A tryptophan on a loop marks this site on the Peptidase M15C domain-containing protein, the target against which a nanobody was mutated step by step. Every structure and binding effect described here was computed, and none was measured.

Target: MYKFSNRSLNNLKGVDMKLVDLMTEVLQKSPYDFGIAEGLRTIEKQKEYVRTGKSQTMNSYHLKGKAVDIKVYKDGEVTWDLKYYKEIADLVKRIAAEKGLKITWGGDWKTLVDGPHFQIEK

Starting nanobody: EVQLVESGGGLVQPGGSLTLSCAASGSTSSIYYMAWYRQAPGKKRELVAGINPFGNIFYMDSVKGRFTISRDNAKNSVYLQMNSLRAEDTAVYYCAAGIGFSDVDNYWGQGTLVTVSS

Numbering is sequential along each chain, and residues are the binder's unless assigned to the target. At the start, CDR1 and CDR2 met that tryptophan, target Trp80, while CDR3 reached target Arg7, Tyr49 and Asp69. Each step began from the best design so far, the parent.

The first step was Y33N+N56V+F101R+S102W. Tyr33 had touched target Thr52 and Lys54, Asn56 target Leu112 and Val113, Phe101 target Tyr49 and Asp69, and Ser102 target Lys45. In this binder, the mutations sharply reduced predicted binding. No reliable pose emerged to show why.

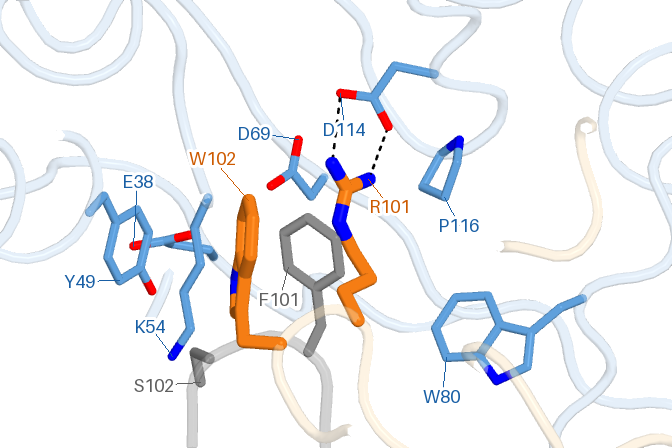
F101R+S102W near target Tyr49 and Asp69, with old side chains gray, new ones orange and target residues blue. Throughout, dashed lines are the polar contacts of just the one model drawn; the discussion ignores those that don't recur across predictions.

Y33S+P53I+F54A+S102Q again replaced Tyr33 and Ser102, along with Pro53, which lay on target Trp80, and Phe54, which nestled among target Leu82, Val113, Gly115 and Pro116. Scoring placed it far below the parent. Its pose was uncertain, but removing aromatic rings plausibly cost packing.

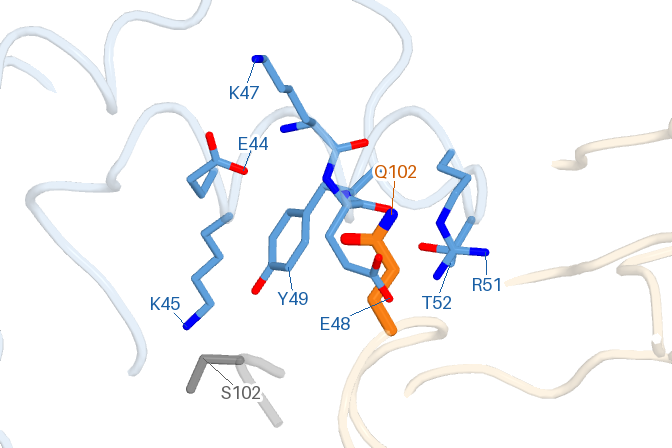
S102Q, overlaid on the parent's pose, near target Lys45 and Tyr49.

N56F+F101R changed Asn56, hydrogen-bonded to the backbone of target Val113, and Phe101, beside target Asp69. Engagement was predicted to be impaired. Without a dependable structure, neither mutation could be singled out.

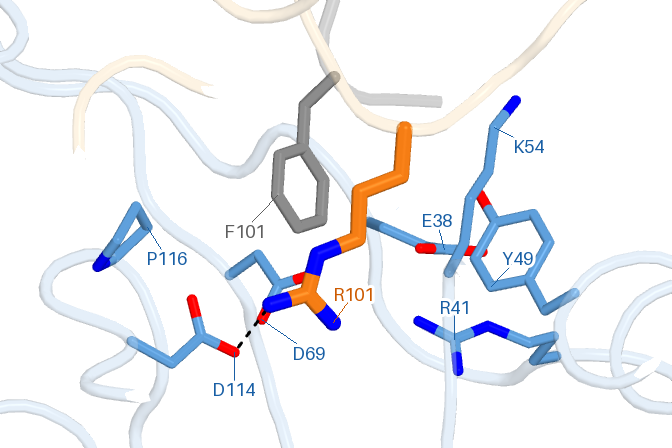
F101R near target Glu38 and Asp69.

S102Y replaced a serine whose backbone bonded to target Lys45. It left predicted binding about the same. The ring settled against target Tyr49 while Asp103 lost its salt bridge to target Arg7, perhaps an even trade. The parent was retained.

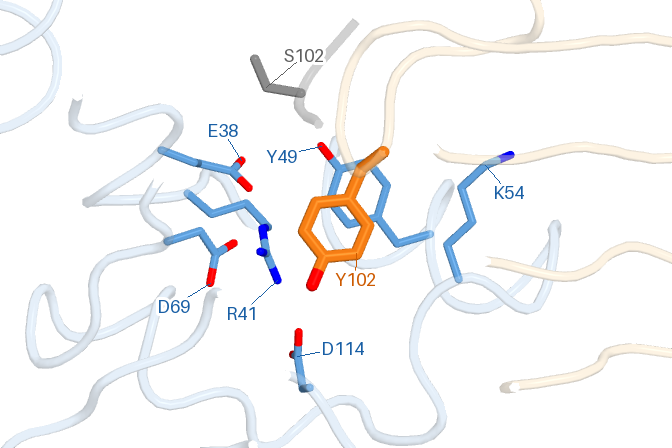
S102Y near target Tyr49, with the parent overlaid on the new pose.

F54Y+I99D altered Phe54, in the hydrophobic patch around target Leu82, and CDR3's Ile99, which had no lasting contact. It scored above the parent and was carried forward. Tyr54 kept the packing and added a hydrogen bond to the backbone of target Trp80. Asp99 formed a salt bridge with target Lys71, and the Gly100 backbone bonded to target Tyr49. Either mutation may have helped by supplying a polar partner.

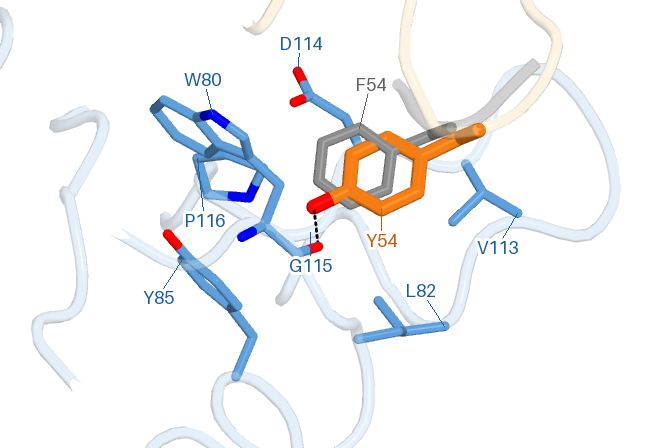
F54Y among target Trp80, Leu82 and Pro116.

F101P replaced a ring now resting on target Ala37, Asp69, Trp80 and Pro116. Modelled engagement was enhanced, and the mutation was kept. Proline retained all but the alanine and made a backbone hydrogen bond to target Tyr49. Ser30 reached target Val78 and Ser102 target Ala37, while Asp99 traded its salt bridge for a backbone bond. Proline's rigidity may have steadied CDR3 in a suitable shape.

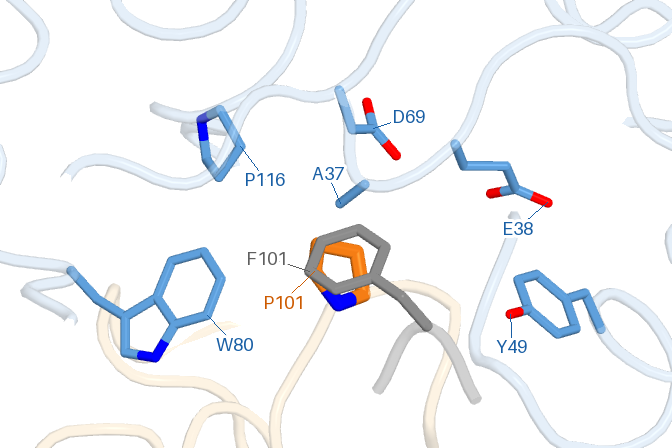
F101P near target Tyr49, Asp69 and Trp80.

Y32I+D103E changed Tyr32, lying against target Trp80, and Asp103, again paired with target Arg7 in this parent. Predicted binding fell steeply. No trustworthy pose resulted, though losing an aromatic neighbor of the tryptophan was one possible cause.

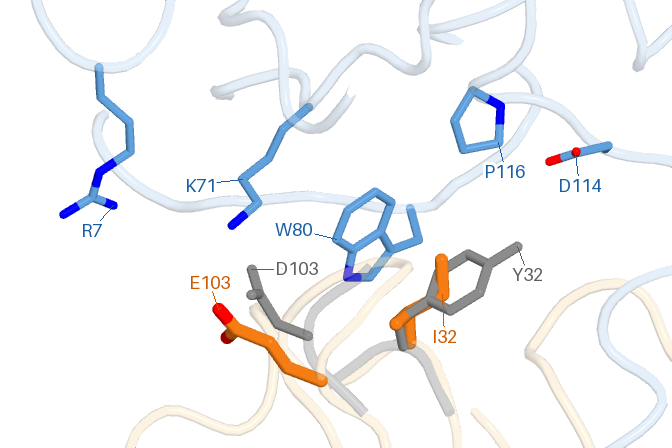
Y32I+D103E with target Trp80 and Arg7.

In CDR2, P53F+F58N replaced Pro53, on target Trp80, and Phe58, on target Thr52 and Gly53. The pair scored above the parent and succeeded it. Phe53 probably offered the tryptophan a broader surface, while Asn58 bonded to the backbone of target Thr52 and reached target Lys54. Together these apparently outweighed lost contacts between Ile31 and target Trp80, and between Tyr54 and target Val113.

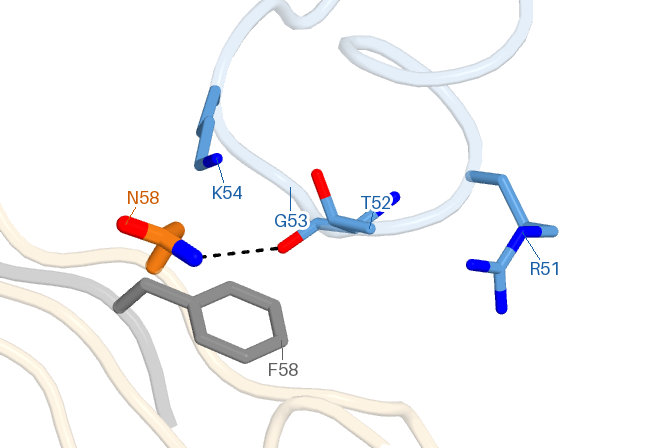
F58N beside target Thr52, Gly53 and Lys54.

I31W enlarged a CDR1 residue that only grazed target Trp80. Engagement was expected to weaken. The new ring made hardly any contact either. Tyr32 and Tyr54 reached target Asp114 while Ser30 left target Val78, suggesting that the bulk shifted its neighbors.

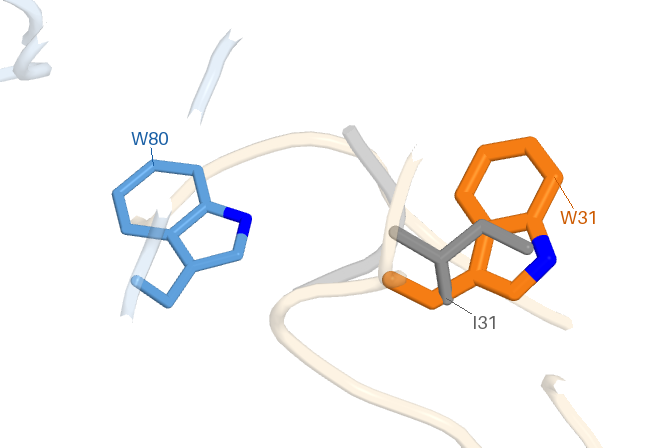
I31W near target Trp80.

Y32H+Y54W exchanged two tyrosines that touched target Trp80. The pair greatly reduced predicted binding. The pose was unresolved, but tryptophan lacks the hydroxyl of Tyr54 and may have been too large there.

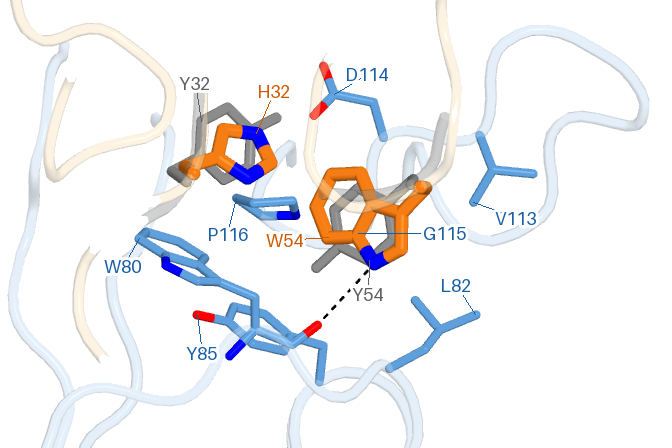
Y32H+Y54W around target Trp80 and Pro116.

F53P+Y54F+N58F+D99I restored starting residues where Phe53 and Tyr54 met target Trp80, Asn58 target Thr52, and Asp99 target Lys71. Scoring put it far below the parent. Much of the packing survived, but hydrogen bonds from positions 54, 58, 99 and 102 vanished, suggesting that nonpolar contact could not replace them.

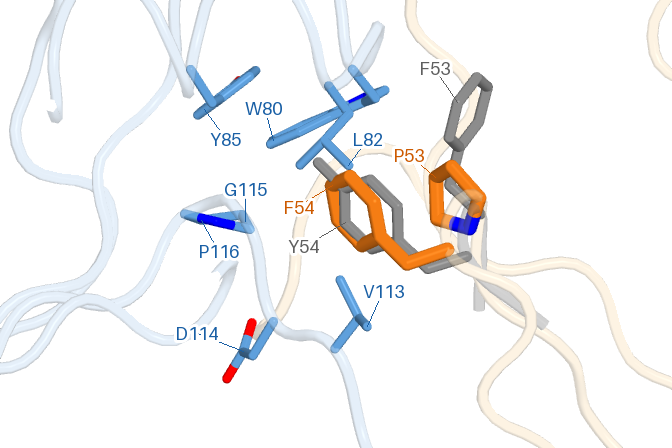
F53P+Y54F near target Trp80 and Leu82.

I57P changed a CDR2 residue that brushed target Gly53. Predicted engagement was essentially preserved, and the parent stayed. Proline made no persistent contact, as might suit a peripheral position.

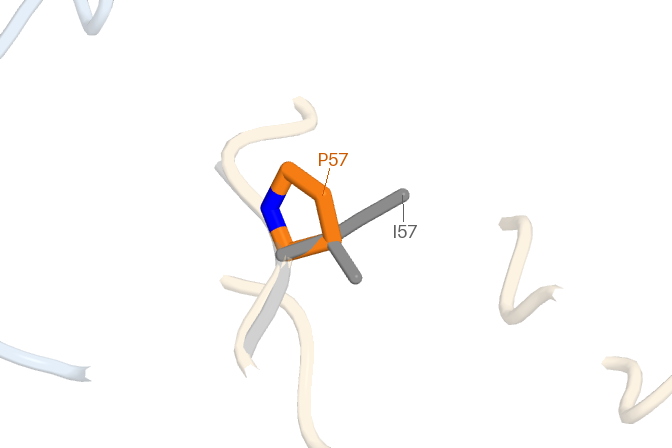
I57P, with no target residue close enough to draw.

Next came S29M+Y32H+N58D+D103E, whose original residues touched target Glu77, Trp80, Thr52 and Arg7, respectively. Computed binding dropped sharply. His32 and Glu103 kept their partners, but Met29 moved to target Val78 and Asp58 bonded to target Gly53 instead. Contacts from Ser30, Pro101 and Ser102 also shifted or disappeared, so the damage may have been distributed.

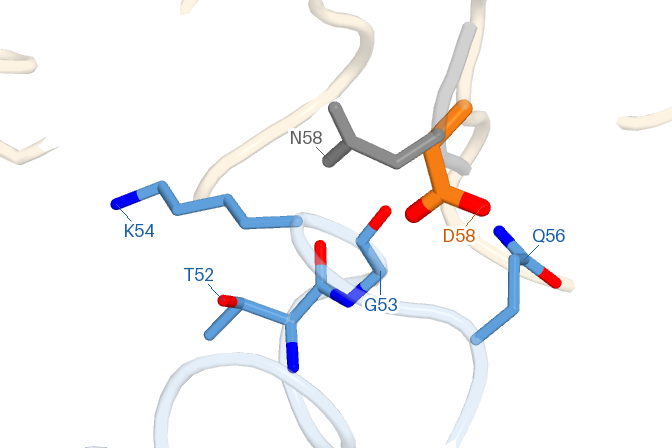
N58D beside target Thr52 and Gly53.

In I57P+G100E+S102D+D103Y, Ile57 and Gly100 had scarcely met the target, Ser102 had touched target Ala37, Glu38 and Lys45, and Asp103 had paired with target Arg7. The variant scored above the parent and replaced it. Glu100 formed salt bridges with target Arg7 and Lys71, the Asp102 backbone bonded to target Tyr49, and Tyr103 lay against target Tyr49 and Lys54. Glu100 seemingly took over the charge pairing, freeing position 103 for packing, though no mutation's share was isolated.

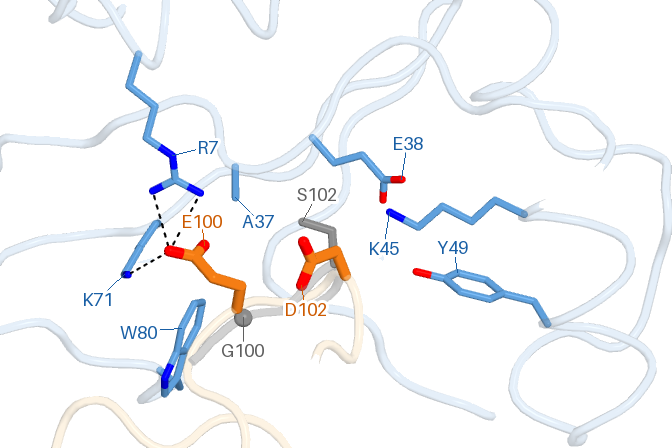
G100E+S102D near target Arg7, Tyr49 and Lys71.

I31N+Y54T replaced the marginal Ile31 and the ring of Tyr54, set among target Trp80, Leu82 and Pro116. Engagement was predicted to suffer badly. No convincing pose was found, but threonine was probably too short to reproduce the tyrosine's contacts.

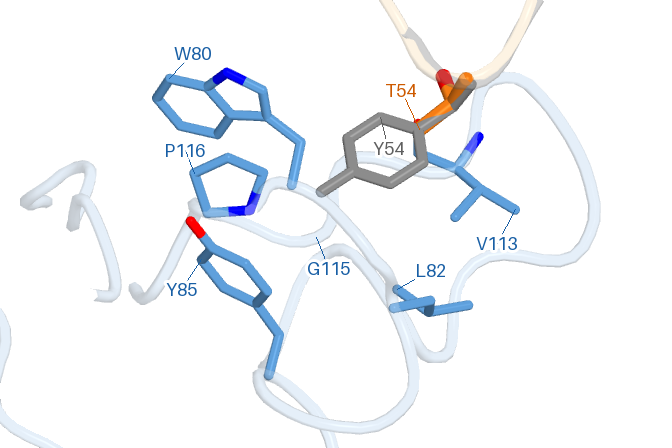
Y54T, overlaid on the parent's pose, near target Trp80 and Leu82.

S30I+E100K changed Ser30, which touched target Val78 and Trp80, and Glu100, which bridged target Arg7 and Lys71. It greatly lowered predicted binding. The geometry was uncertain, although those positive residues would be expected to repel lysine.

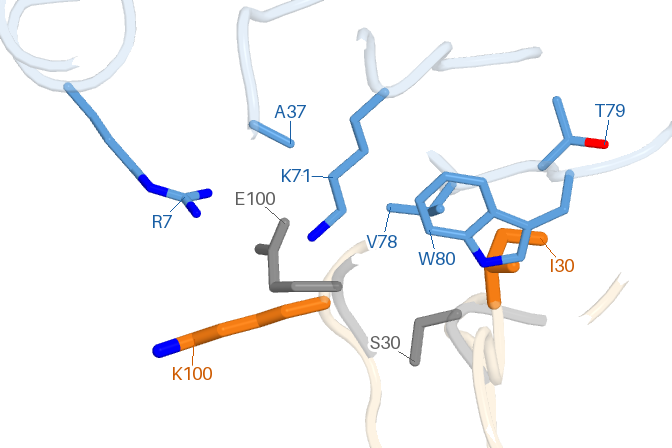
S30I+E100K, overlaid on the parent's pose, near target Arg7, Lys71 and Val78.

F53N+Y59A+E100D+Y103R altered Phe53 on target Trp80 and Asp81, Tyr59 at the edge of target Thr52, the bridging Glu100, and Tyr103 on target Tyr49 and Lys54. It scored far below the parent. The shorter Asp100 paired only with target Lys71, Arg103 brought positive charge near that same lysine, and Asn53 kept only target Trp80. Poorer charge matching and lost packing probably both contributed.

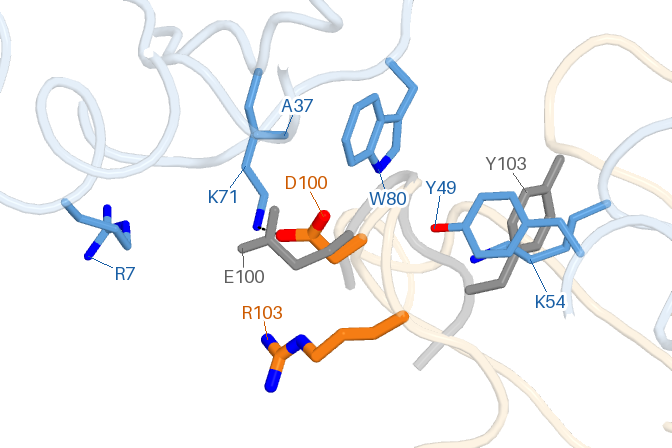
E100D+Y103R near target Arg7, Tyr49 and Lys71.

S29F+E100Q replaced Ser29, bonded to the backbone of target Val78, and the glutamate between target Arg7 and Lys71. Modelled engagement was severely impaired. Phe29 rested on target Glu77, neutral Gln100 merely skimmed the basic pair, and Asp99 and Pro101 lost contacts. The missing charge was a likely cause, though S29F may have shared the blame.

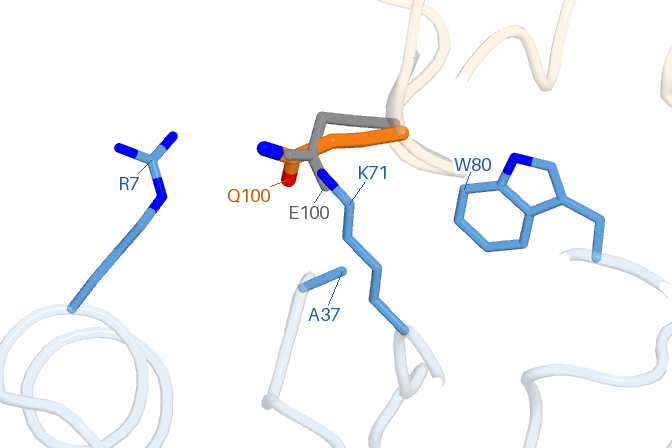
E100Q near target Arg7 and Lys71.

The best design overall carried P53F+F54Y+I57P+F58N+I99D+G100E+F101P+S102D+D103Y. Its predicted binding was far better than the starting nanobody's, and its interface was modelled with confidence.

Final nanobody: EVQLVESGGGLVQPGGSLTLSCAASGSTSSIYYMAWYRQAPGKKRELVAGINFYGNPNYMDSVKGRFTISRDNAKNSVYLQMNSLRAEDTAVYYCAAGDEPDYVDNYWGQGTLVTVSS

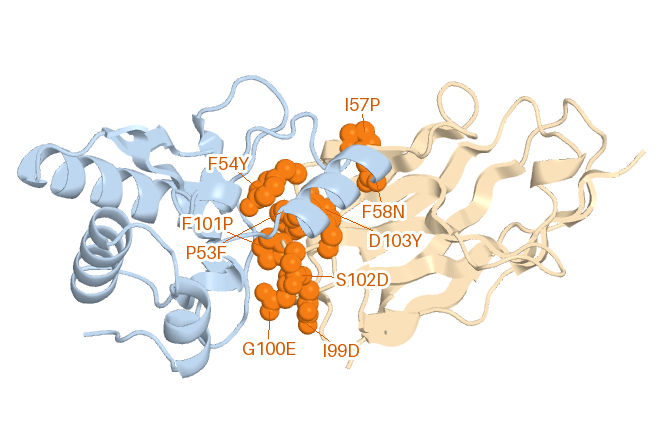
The final complex, with the target pale blue, the binder pale orange and mutated side chains as orange spheres.

The predictions favored aromatic rings around target Trp80: Tyr32, Phe53 and Tyr54, the last combining hydrophobic packing with a hydrogen bond to the target backbone. They also favored small polar residues along the target's exposed backbone, with Ser29 and Ser30 near target Val78, Asn56 at target Val113 and Asn58 at target Thr52. In CDR3 they preferred proline at 101, an acid at 100 long enough to reach target Arg7 and Lys71, and a ring at 103 against target Tyr49. Apart from the proline, these preferences were inferred from combined mutations. The changes to avoid appeared to be extra bulk at 31, replacing the tyrosines at 32 and 54, and positive charge near target Lys71.